An asparagine, polar among mostly hydrophobic neighbours, sits in the middle of the binding site on this target, a bacterial four helix bundle protein. The binder is a helical minibinder of 72 residues. Every structure and every change in binding described here is computed, and none is measured.

Target sequence: MYSLKWHKNLSEEKWFNRSRGQQVLMIANELNRAKNHIVTGRTDSVNECYERAFELTDLTSSDPKWRGKLKELRRFREVLAMQYTAEKKDIRMNTLLYIHLIRLSAEASRLLFPAKTIPK

Starting binder: MREKFIEVIRKLFPDYKDDEYIEKLADEQENAKTKEELYLAILAVAYNILDELGEDNDNFIKKFLKYRKEID

Predicted starting complex, target first:
Amino acid sequence: MYSLKWHKNLSEEKWFNRSRGQQVLMIANELNRAKNHIVTGRTDSVNECYERAFELTDLTSSDPKWRGKLKELRRFREVLAMQYTAEKKDIRMNTLLYIHLIRLSAEASRLLFPAKTIPK
Amino acid sequence: MREKFIEVIRKLFPDYKDDEYIEKLADEQENAKTKEELYLAILAVAYNILDELGEDNDNFIKKFLKYRKEID
């Protein structure tokens, strides 16, 4: 059994009870936080955000709700690892990771990007 | 966006007392440039607070969408 570095009180049971949208939003927030730290030059904080995102992504990949999108989650993780190991953090790549992740869930997209006003 | 983040969290969770946690996260919102960034930060903090309190997500989502309309 692996111990989580950042999410020490988070179990698989607890995480799997969350909707796919909630799971996506929690991971995406670490990327948003990372973006802000890139802007301020706080490289240690950027790396901590990515480490938190890895932990949640790995838990999410183990969740049966994601079987049909596991390839997409694995691809996301690969690109995140490239960004994490990069000597200089590219804010544009961080944005692409963020957008791609949000698009995996209609629920997450709806919560962040309100639909246009619908005619009565 | 630091002040708006605090304002909305206080409205959503008026009895939540971990001010250091809220202030730490609010500081990260100082350079937020889009409403979507603000909404994401609010949602993430709210999910953590709801989990800590053992409360239902469905009622929270209704309240969040109401406040989002006000911000929009």
């Amino acid at each position: 059994m692996y111990s989580l570095k950042w999410h020490k009180n988070l179990s698989e049971e607890k995480w799997f009870n969350r909707s796919r949208g909630q799971q996506v939003l929690m991971i995406a927030n670490e990327l948003n936080r990372a973006k802000n730290h890139i802007v301020t030059g706080r490289t240690d904080s950027v790396n901590e955000c990515y480490e938190r995102a890895f932990e949640l992504t790995d838990l999410t990949s183990s969740d049966p709700k994601w079987r049909g999108k596991l390839k997409e989650l694995r691809r996301f993780r690969e690109v995140l690892a490239m960004q994490y190991t990069a000597e200089k953090k590219d804010i544009r790549m961080n944005t692409l990771l963020y957008i791609h992740l949000i698009r995996l869930s209609a629920e997450a997209s709806r919560l962040l990007f309100p639909a246009k006003t619908i005619p009565k | 966006m630091r002040e708006k983040f605090i304002e909305v969290i206080r409205k959503l969770f008026p009895d939540y007392k971990d001010d250091e946690y809220i202030e730490k996260l609010a500081d990260e919102q100082e350079n937020a440039k889009t409403k979507e960034e603000l909404y994401l930060a609010i949602l993430a903090v709210a999910y953590n607070i709801l989990d800590e309190l053992g409360e239902d997500n469905d009622n929270f989502i209704k309240k969040f969408l109401k406040y989002r309309k006000e911000i929009d």

That asparagine is target Asn29. The binder's third helix lies across it, while the second helix reaches target Arg33 and the fourth covers target Leu111. All substitutions are in the binder. Each design is made from the current lead and compared with it, beginning with the starting binder.

Is the binder predicted to bind better with p.Glu36Ile + p.Leu40Ala?

Prediction: No, worse. In the lead's third helix, Glu36 rests against target Phe113, and Leu40 nestles among target Leu25, Ala28, Asn29, Asn32, Tyr98 and Leu112. The variant cannot be placed reliably on the target. Alanine probably leaves that pocket underfilled, but this design does not separate the two substitutions.

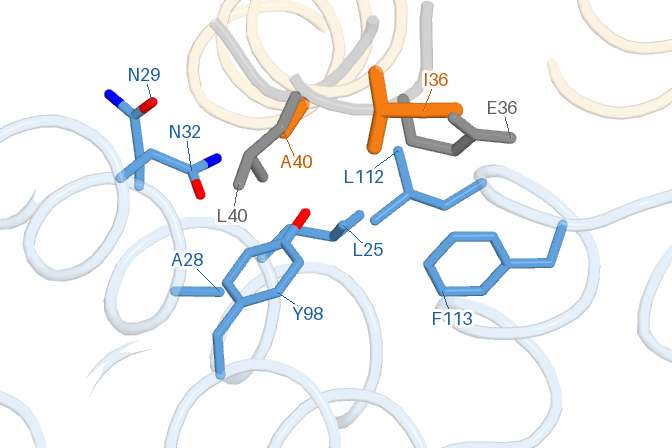
p.Glu36Ile + p.Leu40Ala near target Leu25, Tyr98, Leu112 and Phe113, with old side chains gray, new ones orange and target residues blue. Each close-up shows one of several predicted models, with close polar atoms joined by dashes; only those that persist from model to model count as bonds in the text.

Is p.Leu25Glu neutral as far as modelled binding goes?

Prediction: Yes, neutral. Binder Leu25, in the second helix, makes no lasting contact with the target, whereas glutamate forms a salt bridge with target Arg33. That arginine already pairs with binder Glu28, so another acid may add little. The substitution is not kept.

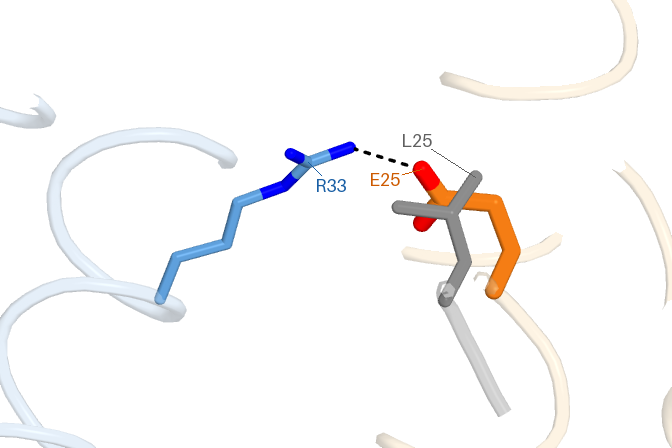
p.Leu25Glu beside target Arg33.

Is p.Leu40Ser tolerated without loss of predicted affinity?

Prediction: No, affinity is lost. Leucine reaches target Leu25, Tyr98 and Leu112, but with serine the complex has no dependable arrangement. A small polar side chain presumably cannot replace the hydrocarbon that covers this largely hydrophobic pocket.

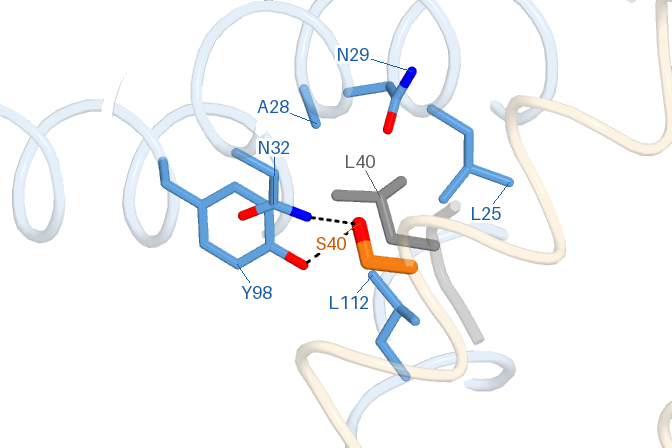
p.Leu40Ser among target Leu25, Ala28, Asn29, Asn32, Tyr98 and Leu112.

Is p.Glu28Lys expected to be a gain-of-affinity substitution?

Prediction: No, it reduces affinity. From the binder's second helix, Glu28 forms a salt bridge with target Arg33, makes a backbone hydrogen bond with target Asn36 and leans on target His37. Lysine reverses the charge, likely turning attraction to the arginine into repulsion, although the variant's placement is too uncertain to show this.

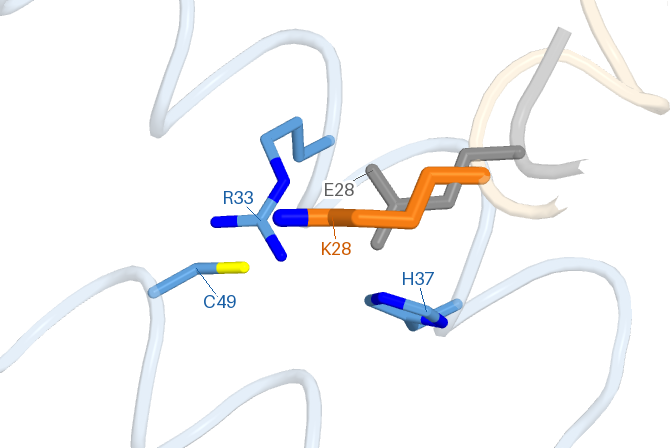
p.Glu28Lys laid onto the earlier design's pose, with target Arg33, His37 and Cys49.

Does p.Asn48Glu help predicted binding, hurt it, or leave it alone?

Prediction: It is neutral. Asn48, in the binder's third helix, only grazes target Met26, and the longer glutamate settles against it. The closer contact apparently counts for little, and the starting binder remains the current lead.

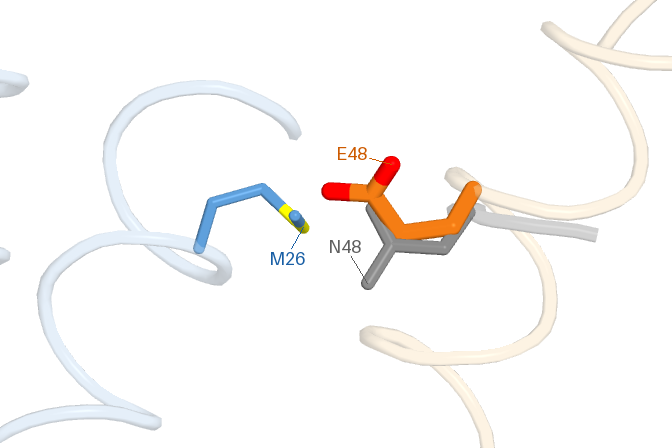
p.Asn48Glu beside target Met26.

Where does the p.Ala44Trp + p.Arg68Ala design land relative to the current lead?

Prediction: Far below it. Binder Ala44, in the third helix, sits close against target Asn29. Binder Arg68, in the fourth, hydrogen bonds to the backbone of target Arg110 and Leu111 and lies against Pro114. No reliable complex emerges for the variant. Tryptophan may crowd a tight spot, and alanine cannot make arginine's side-chain bonds, so either or both could be responsible.

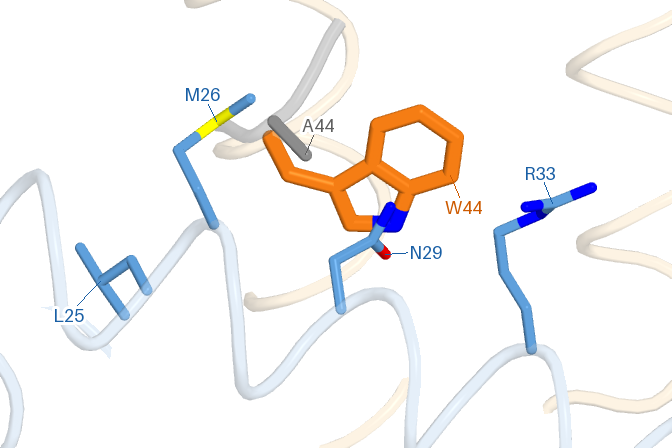
p.Ala44Trp laid onto the earlier design's pose, with target Leu25, Met26, Asn29 and Arg33.

Does the modelled binder hold the target better with p.Leu40Ala alone?

Prediction: No, worse. With a methyl group where leucine fills the pocket beside target Tyr98 and Leu112, the binder's position again becomes uncertain. This substitution is therefore detrimental even with binder Glu36 intact. Together with the serine result, it suggests that the pocket needs some hydrophobic bulk.

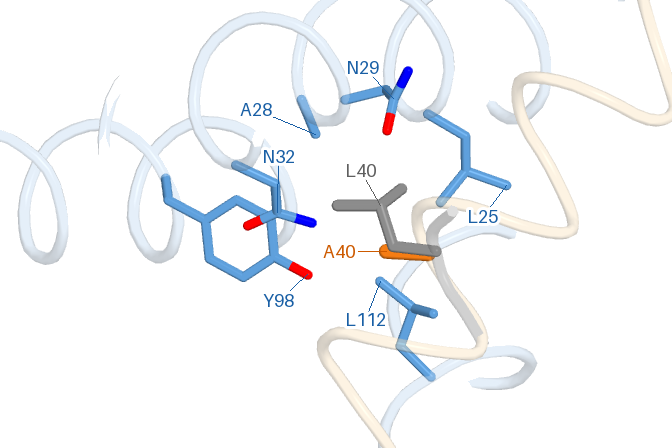
p.Leu40Ala among target Leu25, Ala28, Asn29, Asn32, Tyr98 and Leu112.

Is p.Asp72Asn a neutral change for computed binding?

Prediction: No, it is detrimental. Asp72, the binder's last residue, lies outside the helices and merely brushes target Pro114, yet the variant has no well-defined placement. Losing a negative charge near target Lys116 might matter, but the contacts do not explain this result.

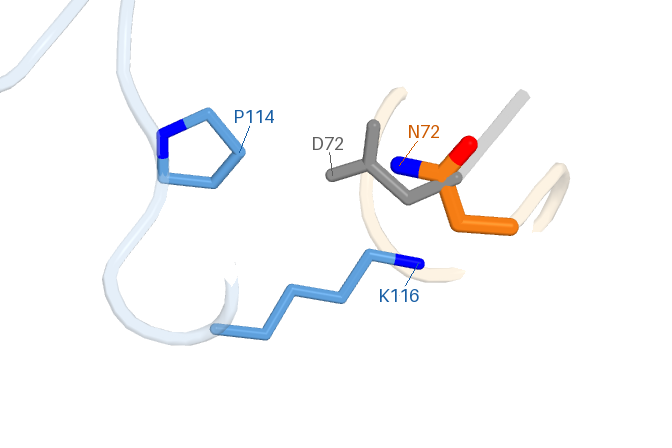
p.Asp72Asn near target Pro114 and Lys116.

Is p.Glu28Gln + p.Leu40Trp + p.Tyr47Met tolerated without loss of modelled affinity?

Prediction: No, much affinity is lost. In the lead, Glu28 pairs with target Arg33, Leu40 fills the pocket, and Tyr47, further along the third helix, covers target Gln22, Leu25 and Met26. The variant gives no trustworthy complex. Glutamine removes a charge, tryptophan may overfill the pocket and methionine gives up an aromatic face, but their shares of the loss are unknown.

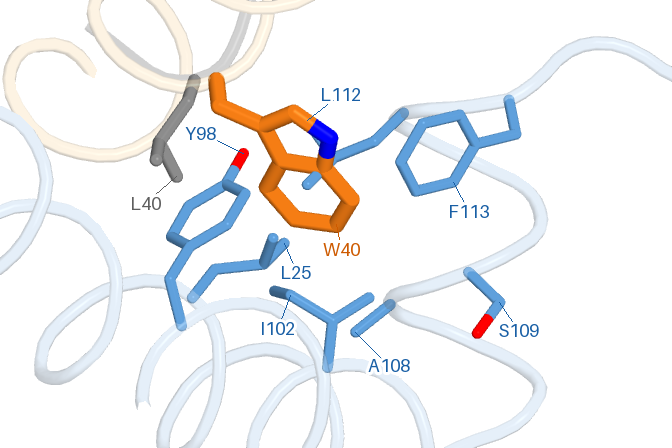
p.Leu40Trp laid onto the earlier design's pose, with target residues including Leu25, Tyr98, Ile102 and Leu112.

Does p.Leu40Val + p.Asn48Glu bring a gain in predicted affinity?

Prediction: Yes, affinity improves, and both substitutions enter the lead. Valine keeps leucine's contacts with target Ala28, Asn29 and Leu112 but not the rest, while binder Glu48 has no consistent partner. Elsewhere, binder Asn31 gains a backbone hydrogen bond with target Asn36, and binder Glu36 bonds to target Tyr98. The binder also gives up links from Glu28, Tyr47 and Arg68 to target Arg33, Leu25 and Arg110, respectively. Since p.Asn48Glu alone is neutral, compact valine may be letting the helix seat differently, though it is not tested alone.

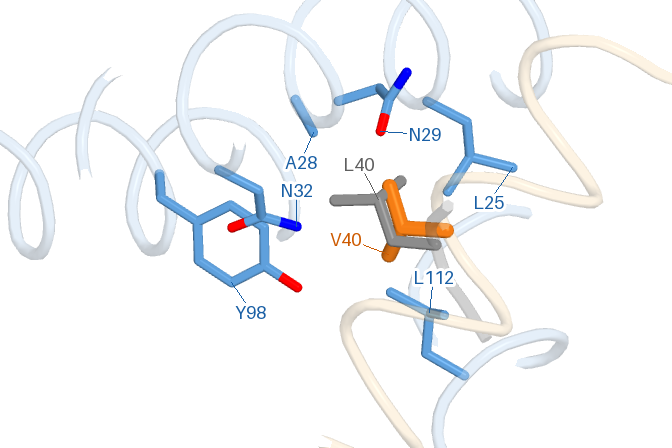
p.Leu40Val among target Leu25, Ala28, Asn29, Asn32, Tyr98 and Leu112.

How does p.Phe5Tyr + p.Leu25Gln + p.Leu65Asn rate for modelled binding: helpful, harmful or neutral?

Prediction: It hurts. Binder positions 5 and 25, in the first and second helices, have no stable target contact before or after. Leu65, in the fourth helix, lies against target Arg110 and Leu111, and asparagine loses that hold. Lost hydrophobic contact is a plausible cause, but the other substitutions could also disturb the binder's own fold.

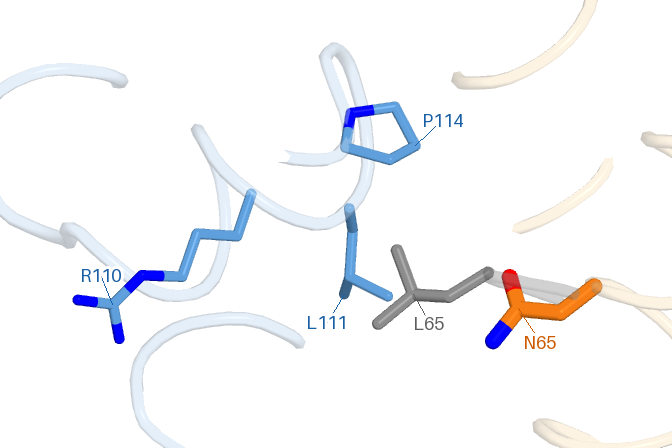
p.Leu65Asn near target Arg110, Leu111 and Pro114.

Where does p.Ala41Asp place the design against the current lead?

Prediction: Below it. Ala41, in the binder's third helix, scarcely reaches target Asn29, whereas aspartate hydrogen bonds to target Asn29 and Asn32. Binder Glu37 gains a backbone bond to target Asn32 and binder Val40 meets target Tyr98, but binder Glu36 loses its bond to that tyrosine. In this setting, the new bonds may not repay the cost of stripping water from a charged group.

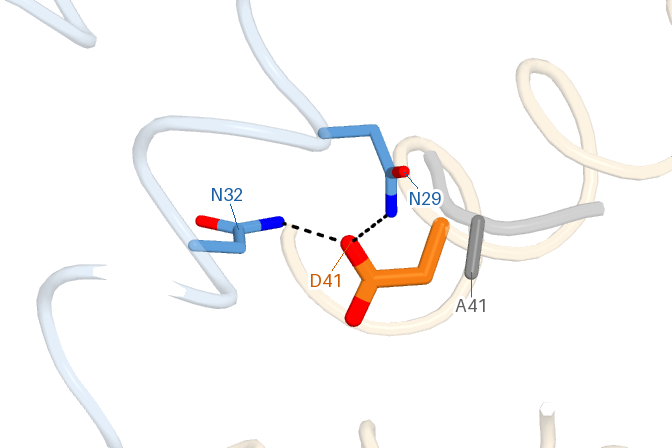
p.Ala41Asp beside target Asn29 and Asn32.

Is the binder expected to bind better with p.Ile61Lys?

Prediction: Yes, better. In the current lead, Ile61 of the fourth helix rests against target Glu107. Lysine keeps that contact, adds a salt bridge to the same glutamate and reaches target Leu111, although binder Asn57 loses its hydrogen bond to target Gln22. A hydrocarbon stem with a positive tip seems well suited to a leucine beside an acid. Lys61 is carried forward.

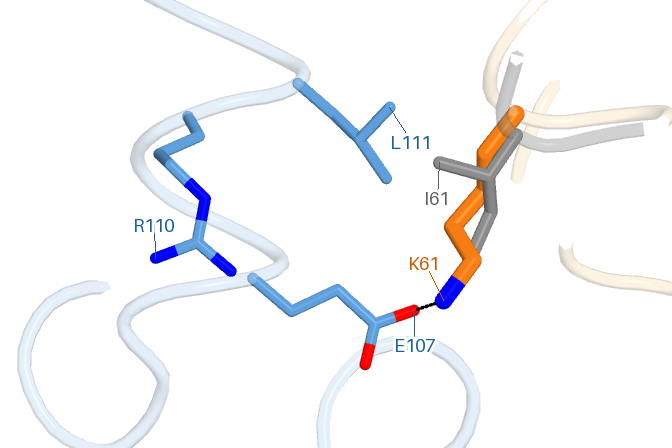
p.Ile61Lys with target Glu107, Arg110 and Leu111.

With Lys61 in the binder, is p.Ala41Asp neutral for predicted binding?

Prediction: No, it is strongly detrimental. Aspartate again replaces alanine's faint contact with hydrogen bonds to target Asn29 and Asn32. Meanwhile, binder Glu36 loses both its bond and its packing with target Tyr98, and binder Asn31 no longer rests against target Asn36. The local gain appears to come at the expense of neighbouring contacts.

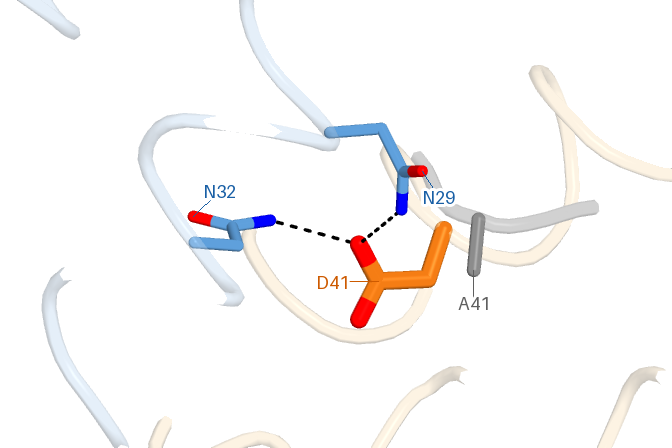
p.Ala41Asp with target Asn29 and Asn32.

Can the lead take p.Glu37Asp + p.Ala41Asp without losing computed affinity?

Prediction: No, the loss is large. In the lead's third helix, Glu37 lies along target Asn32, forms a salt bridge with Lys35 and hydrogen bonds to Asn36, while binder Ala41 skims target Asn29. The variant's binding arrangement is unresolved. A shorter acid at 37 may reach its partners poorly, but p.Ala41Asp alone already costs this lead heavily.

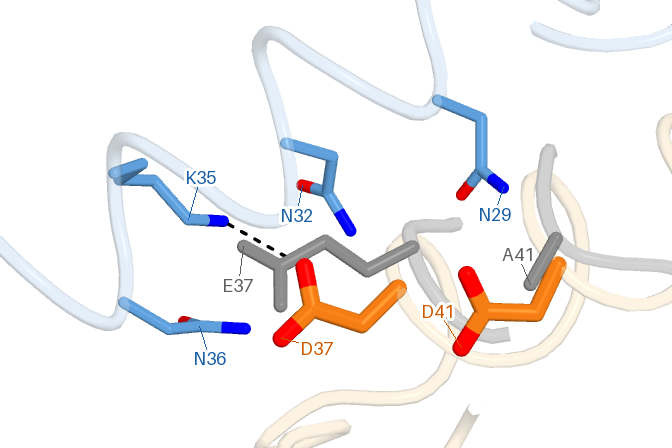
p.Glu37Asp + p.Ala41Asp with target Asn29, Asn32, Lys35 and Asn36.

Is p.Leu25Gln predicted to be a gain-of-affinity substitution?

Prediction: No, it reduces affinity. Neither leucine nor glutamine at binder position 25 keeps in contact with the target, so the interface offers no explanation. An effect within the binder, around its second helix, is possible.

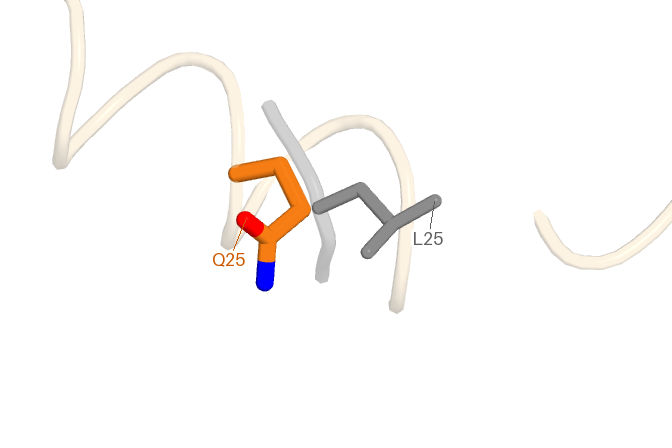
p.Leu25Gln, with no target residue close enough to be drawn.

Does p.Leu25Gln + p.Ala41Asp + p.Tyr47Phe help, hurt or make no difference to modelled binding?

Prediction: It helps, and all three substitutions join the lead. Binder Gln25 still has no regular partner, and Asp41 again bonds to target Asn29 and Asn32. Whereas binder Tyr47 by now touches only target Gln22, phenylalanine also covers target Leu25 and Met26. Binder Glu28 regains its salt bridge to target Arg33 and takes over from binder Asn31 in making a backbone bond to target Asn36.

The first two substitutions each hurt this same lead alone, which points to p.Tyr47Phe or to cooperation among the three. Without its hydroxyl, the ring may settle onto the hydrophobic patch in a way that accommodates the aspartate.

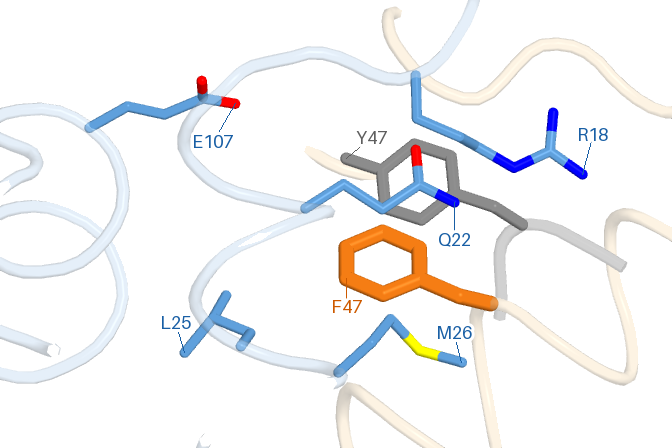
p.Tyr47Phe with target Arg18, Gln22, Leu25, Met26 and Glu107.

Where does the p.Glu37Asp + p.Tyr67Ile design stand relative to the current lead?

Prediction: Far below it. Aspartate keeps glutamate's contacts with target Asn32 and Lys35 but no longer reaches target Tyr98. Binder Asp41 loses its packing against target Asn32, and binder Lys61 loses a hydrogen bond to target Ser19. Position 67, in the binder's fourth helix, has no persistent target contact with either side chain. The shorter acid may loosen the fit, although removing the tyrosine could also unsettle the binder internally.

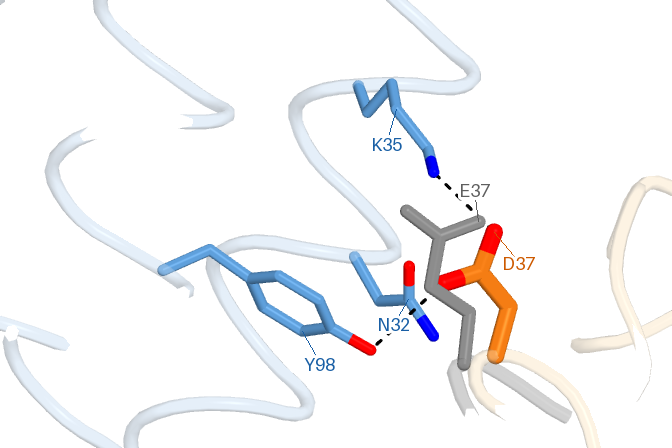
p.Glu37Asp with target Asn32, Lys35 and Tyr98.

Does the binder show better predicted binding with p.Asn57Ala?

Prediction: Yes, better, and the substitution is kept. Asn57, in the binder's fourth helix, presses against target Gln22 and hydrogen bonds to it, whereas alanine hardly meets it. Elsewhere, binder Glu48 gains a salt bridge with target Arg18. Alanine favors helices and takes less room, which may let this end of the interface settle and outweigh the lost bond.

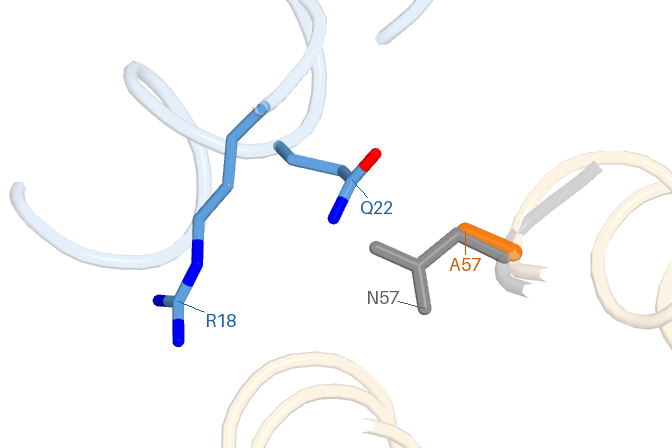
p.Asn57Ala with target Arg18 and Gln22.

This last design is the best overall, carrying p.Leu25Gln + p.Leu40Val + p.Ala41Asp + p.Tyr47Phe + p.Asn48Glu + p.Asn57Ala + p.Ile61Lys. It is predicted to bind far better than the starting binder, and its interface is modelled with confidence.

Final binder: MREKFIEVIRKLFPDYKDDEYIEKQADEQENAKTKEELYVDILAVAFEILDELGEDADNFKKKFLKYRKEID

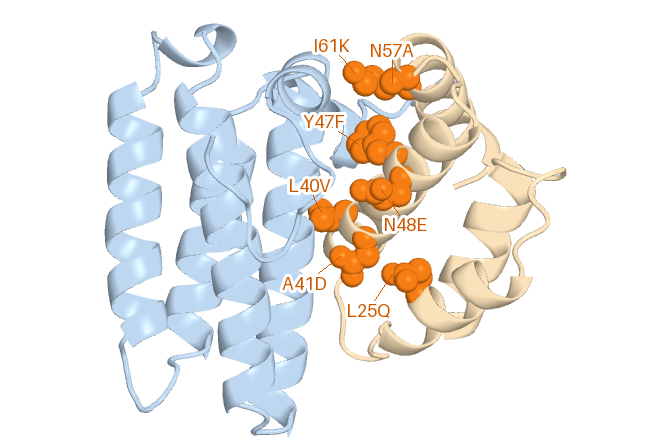
The whole final complex, with the target pale blue, the binder pale orange and side chains that differ from the start as orange spheres.

The predictions favor a binder whose third helix presents well-fitted hydrophobic side chains. At binder position 40, that means a medium-sized aliphatic residue, valine in the best design, facing target Ala28, Asn29, Tyr98 and Leu112. The best design also keeps a small alanine at 44 against target Asn29 and lays phenylalanine at 47 over target Leu25 and Met26. Aspartate at 41 can bond to target Asn29 and Asn32, but it features in an improvement only alongside binder Gln25 and Phe47.

Around this centre, the favored designs match the target's charges: binder Glu28, Glu37, Glu48 and Asp51 pair with target Arg33, Lys35, Arg18 and Lys14, respectively, and binder Lys61 pairs with target Glu107. The fourth helix does best with alanine at 57, and keeps Phe64 and Leu65 on target Leu111, with its Arg68 bonded to the nearby target backbone.

The predictions argue against alanine or serine at binder position 40, a positive charge at 28 and asparagine at 72. Less certainly, because these appear only in combinations, they disfavor tryptophan at 40 or 44, a shorter acid at 37 and a polar residue at 65. They favor a new hydrogen bond or salt bridge only when the rest of the interface fits around it.